# Substitutions in a minibinder against an Immunity protein 63 domain-containing protein

The target was an Immunity protein 63 domain-containing protein from Bacteroidota.

Target sequence: MIDSEDYKNYVDKTFQFLRTEFSMELGKQNFNGNVFYDIEYKDKDKIISMSLETIENYFQVIIFKLVKGKMPDYDDKAKTLHLSNLSNKIFKTLTKQDFKENKIYFQSIEAKNKTERMILKSAMDLRLCLRNYSFKDETEKKLPWKFWK

Starting binder sequence: SRELKREFRRLFRDYNRYSRKFERLQDEAEEEPGPGALRKAESALQKAEKAIEDGEEAAKRFDEDDARIIKALLKALQDVAEEIEELIEELAQ

Predicted complex (target, then binder):
């Protein structure tokens, strides 16, 4: 089980691009009972939460879109964006070069265990999404043919 | 087991749901205290208590070792419910 100091240090390192490339600042941190860890980064338009359940090592990244500075309902599918759902949408539009450049960005960061590998993968996914997503609209093609049969 | 992992993920979701709900309630109550804020906080507490109750009931379906782990996760959710209770007490003054 990763302790809260090791978690904080690894998240600070792997998600550093939030500060350096996206001008976000560190927000709230919560390490409730050593079972649920949360670290937030924020700007005026969004809060990004990196959360870990420490017993089964379940890690997730959620983007909360702020409207007039206000937190959305956790279950609002339009404003509470789970990284796994966002990446599924965004990655379809990316080129091999996009993935290669992102991989190079993280190449010096090592992951020494399963928890760190999971955190690093999510950081890599989030950076790709933020560099290629407009929160204002969807620019993807109008070809939803997969949903009719 | 697969059932145990599903229960852990449910508790993790409930914890995140109600901790974020508390943050939003606290911000809204600071901006506009009153009967509306109190009603929202009371509603959130009822839902958090139901989620805790469901988790306690689910724990009965597992052996002692697994149930103990579930109850440790429930403690974190109970702490969130306590924070909401404290907010209700402040708003009721």
């Amino acid at each position: 089980m990763i302790d809260s100091e090791d978690y904080k240090n690894y998240v600070d390192k792997t998600f550093q691009f939030l500060r350096t490339e996206f001008s976000m600042e560190l927000g709230k941190q919560n390490f409730n009972g050593n079972v649920f860890y949360d670290i937030e980064y924020k700007d005026k338009d969004k809060i990004i939460s990196m959360s870990l359940e420490t017993i089964e090592n379940y890690f997730q990244v959620i983007i909360f879109k702020l409207v007039k500075g206000k937190m959305p309902d956790y279950d609002d599918k339009a404003k509470t964006l789970h990284l796994s759902n966002l990446s599924n949408k965004i990655f379809k539009t990316l080129t091999k070069q996009d993935f290669k450049e992102n991989k190079i960005y993280f190449q010096s960061i090592e992951a020494k265990n399963k928890t760190e590998r999971m955190i690093l993968k999510s950081a890599m996914d989030l950076r790709l999404c933020l560099r290629n997503y407009s929160f204002k609209d969807e620019t993807e093609k109008k070809l939803p043919w997969k949903f009719w049969k | 087991s697969r059932e145990l992992k599903r229960e852990f993920r449910r508790l993790f979701r409930d914890y995140n749901r109600y901790s974020r709900k508390f943050e939003r309630l606290q911000d809204e109550a600071e901006e506009e205290p009153g009967p509306g804020a109190l009603r929202k906080a009371e509603s959130a507490l009822q839902k958090a208590e139901k989620a805790i109750e469901d988790g306690e009931e689910a724990a009965k379906r597992f052996d002692e070792d697994d149930a103990r782990i579930i109850k440790a996760l429930l403690k974190a959710l109970q702490d969130v419910a306590e924070e909401i209770e404290e907010l209700i007490e402040e708003l009721a003054q």

All structures and outcomes described here were computed, and none was tested by experiment.

## Y15F and N16E

In the starting design, which was the first template, Y15 of helix 1 lay against target N32 and F36, and N16 against target Y74. Following Y15F and N16E together, the predicted complex was far less stable. The mutant could not be placed reliably on the target, so neither the lost hydroxyl nor the added charge could be singled out.

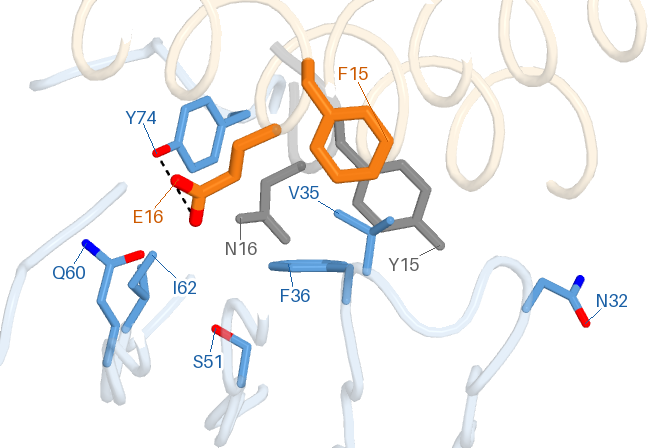
Y15F and N16E near target N32, F36 and Y74, with old side chains gray, new ones orange and target residues blue. Throughout, dashed lines are the polar contacts of just the one model drawn; the text goes by what most predictions agree on, which may be fewer bonds.

## K5R

Binder K5, near the start of helix 1, only grazed target E56. On this prediction, K5R would make binding about the same. Arginine also made only a glancing contact with E56, and the template kept its lysine.

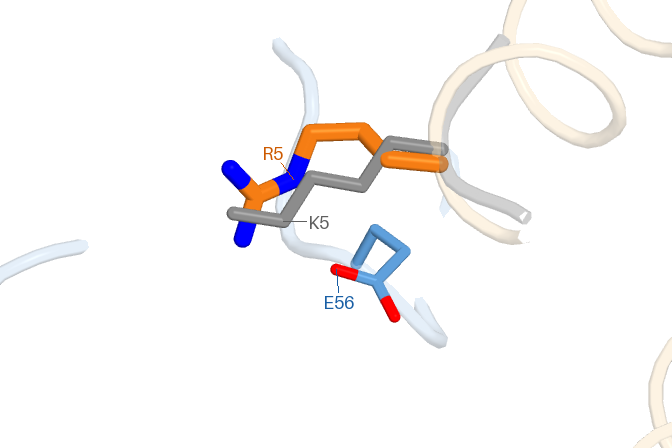
K5R beside target E56.

## R20K

Binder R20, in helix 1, formed salt bridges with target D38 and E40, hydrogen-bonded to S49 and rested against E40, F64 and M71. All told, the R20K mutant was predicted to bind more strongly, and it became the template.

Lysine gave up the S49 bond but kept both salt bridges and touched target F64, M71 and Y74. Binder E23 and D27 gained contacts with target K28, and binder R24 bonded to the backbone of target M71. The smaller charged group may have let this stretch of helix settle more closely.

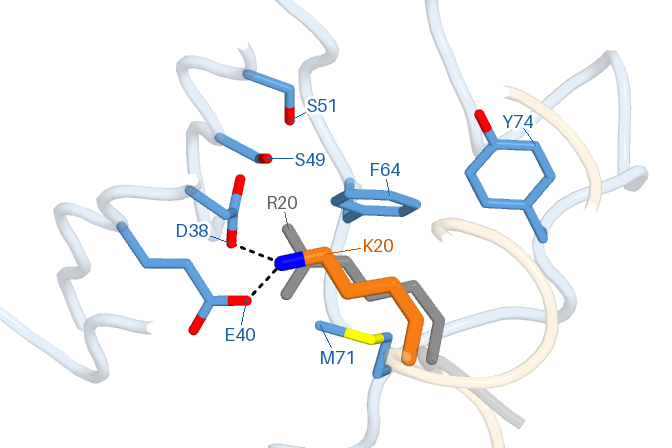
R20K among target D38, E40, S49, F64, M71 and Y74.

## D79F

Binder D79, in helix 3, scarcely reached target N32. Following D79F, the modelled complex was far less stable. No dependable binding arrangement emerged to explain this, although a large nonpolar ring may have been ill suited to this polar edge.

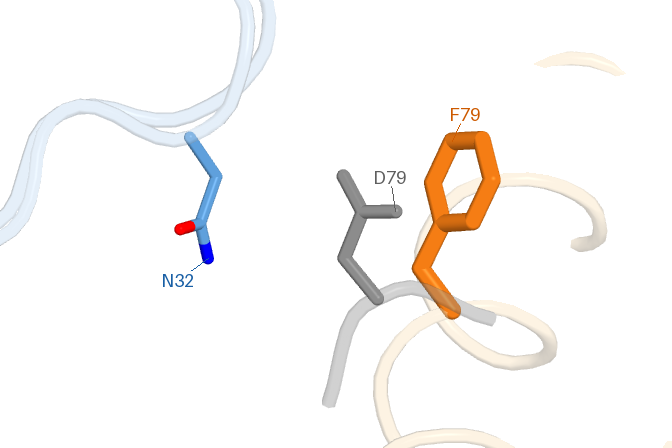
D79F beside target N32.

## F12W

Binder F12, in helix 1, sat on the target's strands, touching F36, S51, L52, E53, Y58 and Q60. On this prediction, F12W would leave binding essentially unchanged. Tryptophan kept those neighbors and added target F59, while binder D27 lost its salt bridge to target K28. The site apparently had room for a larger ring without rewarding it, and the substitution was not retained.

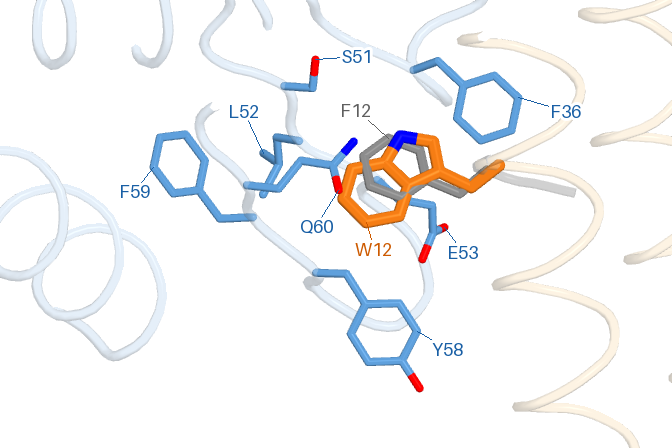
F12W against target F36, S51, E53, Y58, F59 and Q60.

## R9W

Binder R9, in helix 1, leaned on target Y58. The R9W mutant was predicted to bind far more weakly. Its position on the target was too uncertain for contacts to be read. Possibly the rigid indole could not fit where a flexible, charged chain had lain.

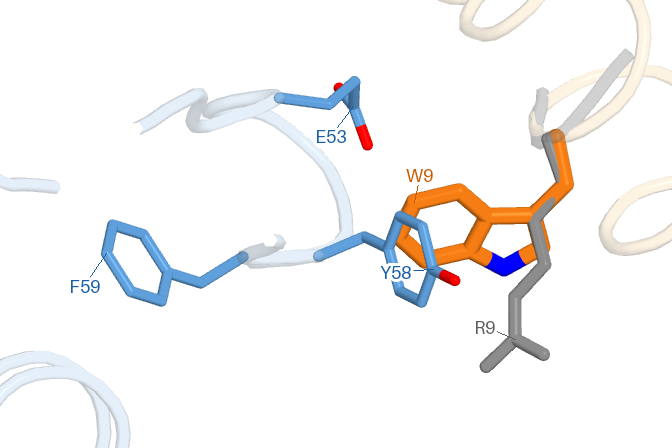
R9W laid onto the earlier design's pose, near target E53, Y58 and F59.

## A76W

The methyl group of binder A76, in helix 3, met target F36. Following A76W, the computed complex was far less stable. Tryptophan lay instead against target N32, G33 and V35, and the binder shifted. Some new contacts formed, but binder Y15 lost target N30 and N32, and binder N16 lost target Y74. The added bulk probably pushed the binder out of its seat.

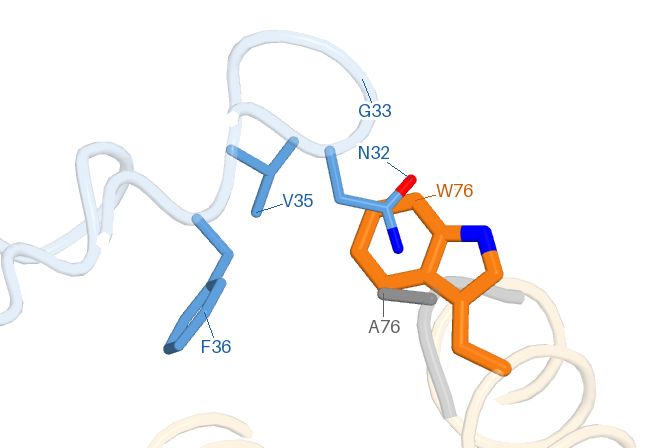
A76W near target N32, G33, V35 and F36.

## L11Y

Binder L11, in helix 1, made only marginal contact with target F36. On this prediction, L11Y would make little difference to binding. Tyrosine came no closer to a firm contact, suggesting a peripheral position, and binder K5 lost its hold on target E56. The template was unchanged.

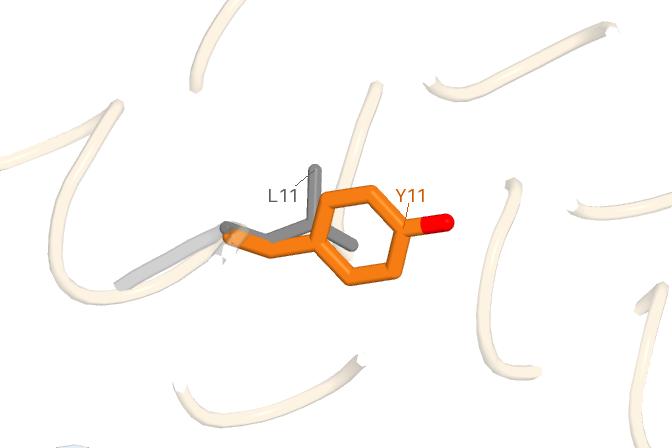
L11Y, with no target residue close enough to be drawn.

## R17Y

Binder R17, in helix 1, lay against target Y74 and formed a salt bridge with D75. All told, the R17Y mutant was expected to bind more weakly. Tyrosine touched both residues but could not pair with the charge of D75, a likely cause of the decline. The bridge from binder D27 to target K28 also disappeared.

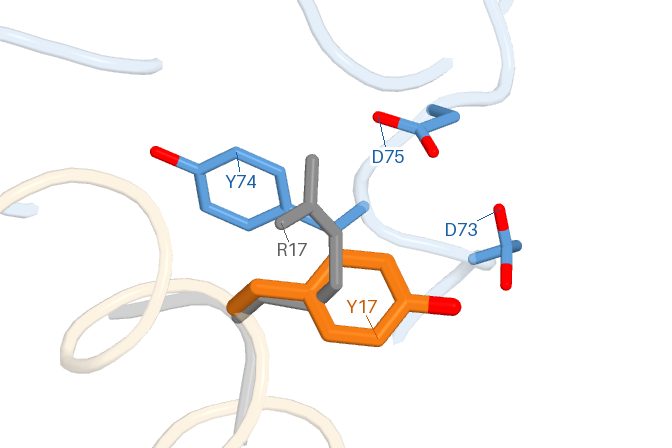
R17Y beside target D73, Y74 and D75.

## F12H

Binder F12 still covered the target patch that included F36, S51 and Y58. Following F12H, the predicted complex was more stable, and the substitution joined R20K in the template.

Histidine lost target Y58 but kept the other neighbors and hydrogen-bonded to target S51, as binder N16 now did too. Binder Y15, D27 and L73 each lost a contact. Since a larger ring had brought no gain, the benefit probably came from giving the serine polar partners while preserving ring packing.

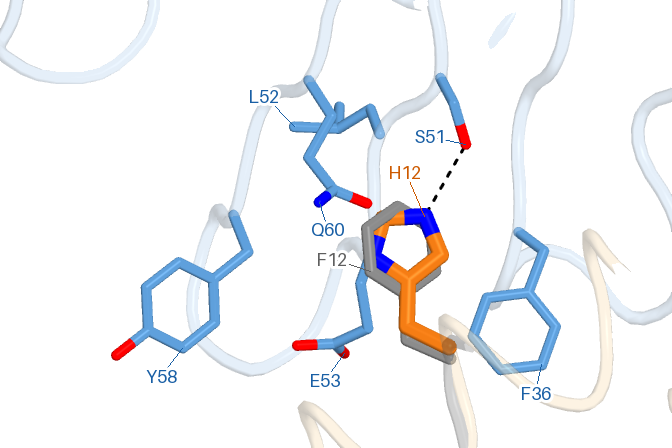
F12H among target F36, S51, L52, E53, Y58 and Q60.

## N16F

In the new template, binder N16 bonded to target S51 and touched Y74. On this prediction, N16F would make binding far weaker. Phenylalanine contacted target F36, D38, S51 and Y74, but the hydrogen bond was gone, and binder H12 no longer packed against target S51 and L52. The ring probably crowded a site better served by a small polar group.

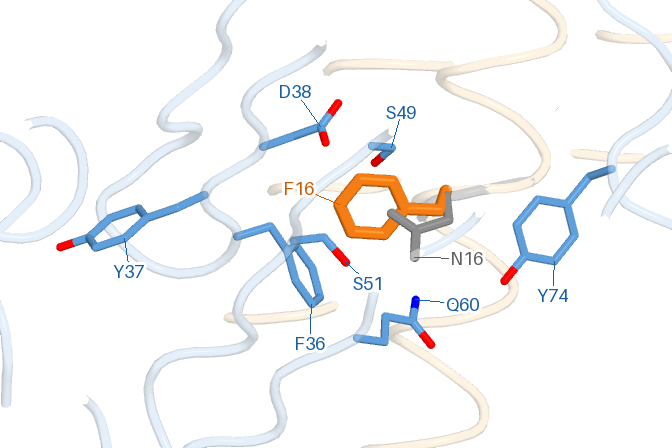
N16F near target F36, D38, S51 and Y74.

## R17N

Binder R17 had retained its contact with target Y74 and its salt bridge to D75. The R17N mutant was predicted to bind far more weakly. Asparagine reached only Y74, and new salt bridges from binder K21 and R24 to target D73, and from binder D27 to target K28, did not compensate. Both neutral replacements at position 17 thus pointed to the value of the D75 pairing.

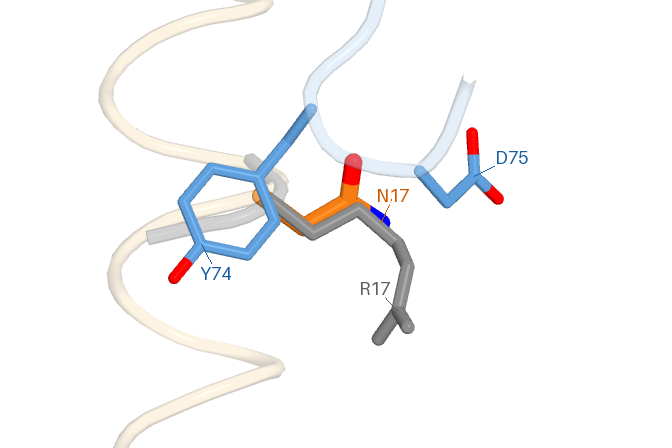
R17N beside target Y74 and D75.

## K5R and H12F

Binder K5 now rested on target E56, while binder H12 bonded to target S51. Following K5R and H12F together, the modelled complex was less stable. Arginine kept the E56 contact, and phenylalanine regained target Y58 but lost the S51 bond. The earlier single substitutions suggested that H12F was responsible, although this pair alone could not show it.

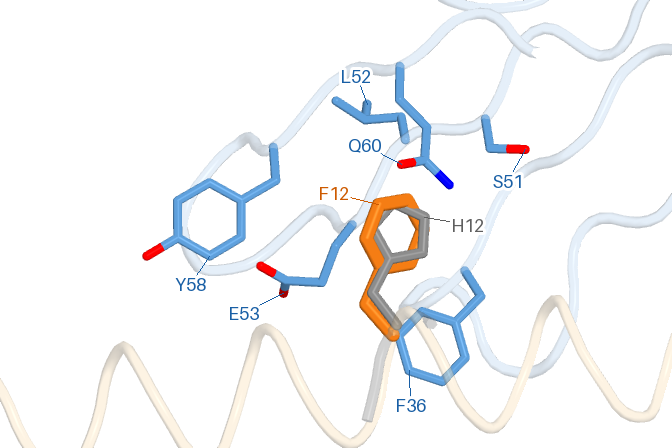
H12F among target F36, S51, E53, Y58 and Q60.

## K5R with H12 retained

Binder K5, against target E56, was next replaced alone. On this prediction, K5R would leave binding much as it was. Arginine merely brushed E56 and was not adopted. This strengthened the inference that removing histidine had caused the preceding decline.

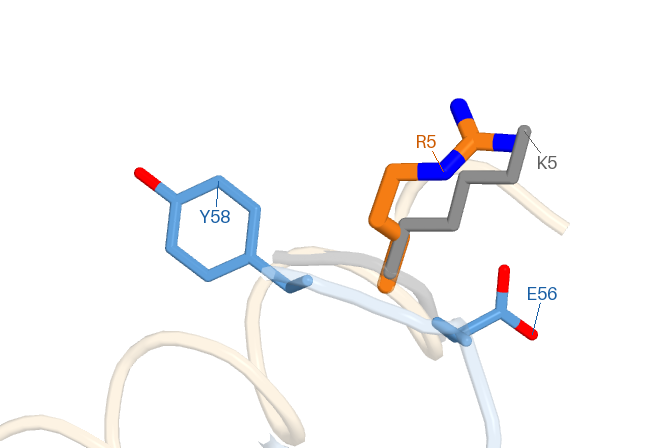
K5R near target E56 and Y58.

## Y18L

Binder Y18, in helix 1, had no persistent contact with the target. All told, the Y18L mutant was predicted to bind more weakly. Leucine made no lasting contact either. Binder Y15 gained a bond to target N30, and binder E28 lost touch with target K70. These contacts did not explain the result, though an effect on the binder's own fold was possible.

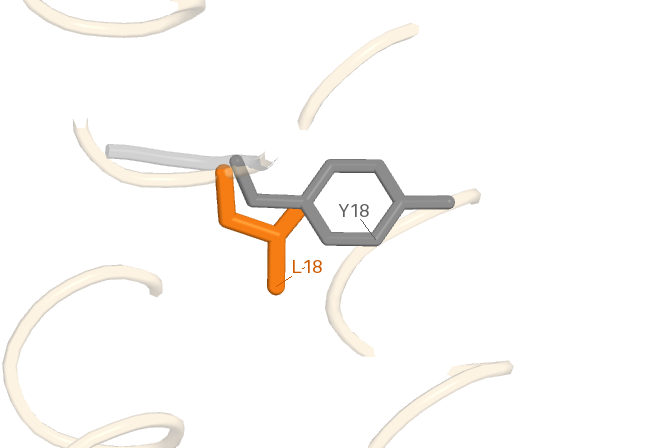
Y18L, with no target residue near enough to be shown.

## A76G

Binder A76 still lay against target F36. Following A76G, the computed complex was about equally stable. Glycine only skimmed the target, while binder D79 gained contacts with target N32 and the backbone of G33. The position apparently tolerated shrinking much better than enlargement to tryptophan. Alanine remained in the template.

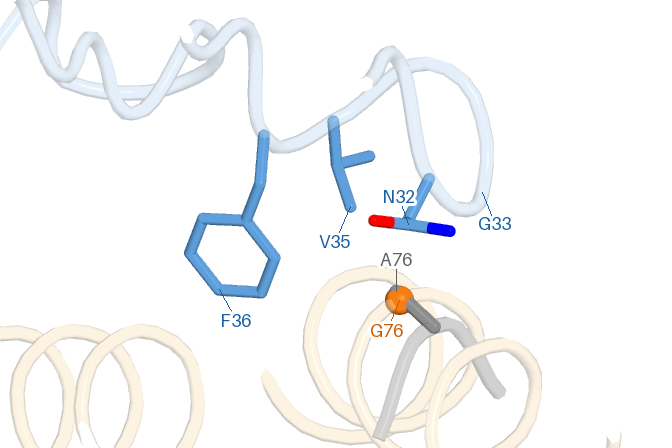
A76G near target N32, G33, V35 and F36.

## F8L and L73A

Binder F8, in helix 1, touched target I55 and E56, and binder L73, in helix 3, touched target V35 and F36. On this prediction, F8L and L73A together would make binding stronger, and both entered the template.

L8 kept the old contacts and added target E53, whereas A73 touched only target F36. Binder Y15 exchanged contact with target N32 for a hydrogen bond to N30, and binder Q26 bonded to target K28. Smaller side chains may have let the helices seat better, but neither substitution was tested alone.

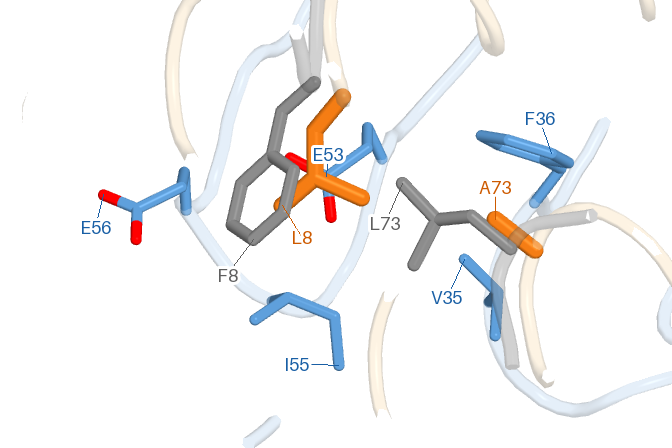
F8L and L73A near target V35, F36, E53, I55 and E56.

## The design with F8L, F12H, R20K and L73A

The best design carried these four substitutions. It was predicted to bind far better than the starting design, and its interface was modelled with confidence.

Final binder sequence: SRELKRELRRLHRDYNRYSKKFERLQDEAEEEPGPGALRKAESALQKAEKAIEDGEEAAKRFDEDDARIIKAALKALQDVAEEIEELIEELAQ

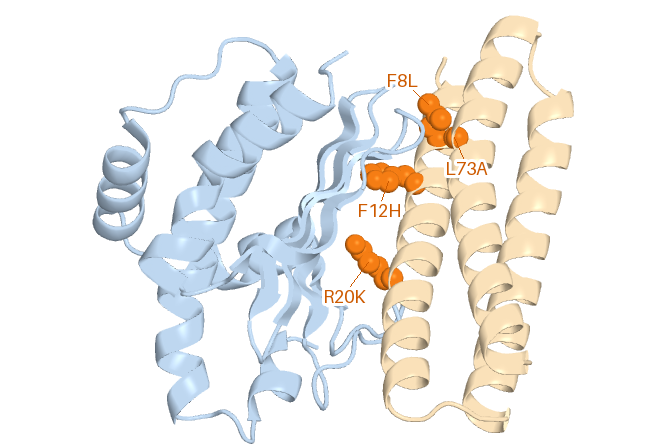
The whole final complex, with the target pale blue, the binder pale orange and side chains that differ from the start as orange spheres.

## What the predictions favored

Helix 1 carried most of the interface. At its center, the predictions favored a polar ring at binder position 12 and a small amide at 16, both bonded to target S51. They also favored long, positive side chains at 17 and 20: arginine for target D75, and lysine over arginine for target D38 and E40. Binder R9 lay on target Y58, and binder Y15 combined packing on target F36 with a bond to N30. Farther along, binder R24, Q26 and E31 made polar contacts with target M71, K28 and K70, respectively, though these positions were never varied.

Around target I55 and F36, the predictions favored modest nonpolar side chains, with binder L8 and A73 as a pair and a small residue at 76. They argued against large aromatics at binder positions 9, 16, 76 and 79, loss of the charge at 17, the Y15F and N16E pair, and leucine at 18. More contacts alone did not ensure stronger predicted binding, which appeared to depend on matching the target's polar groups without crowding them.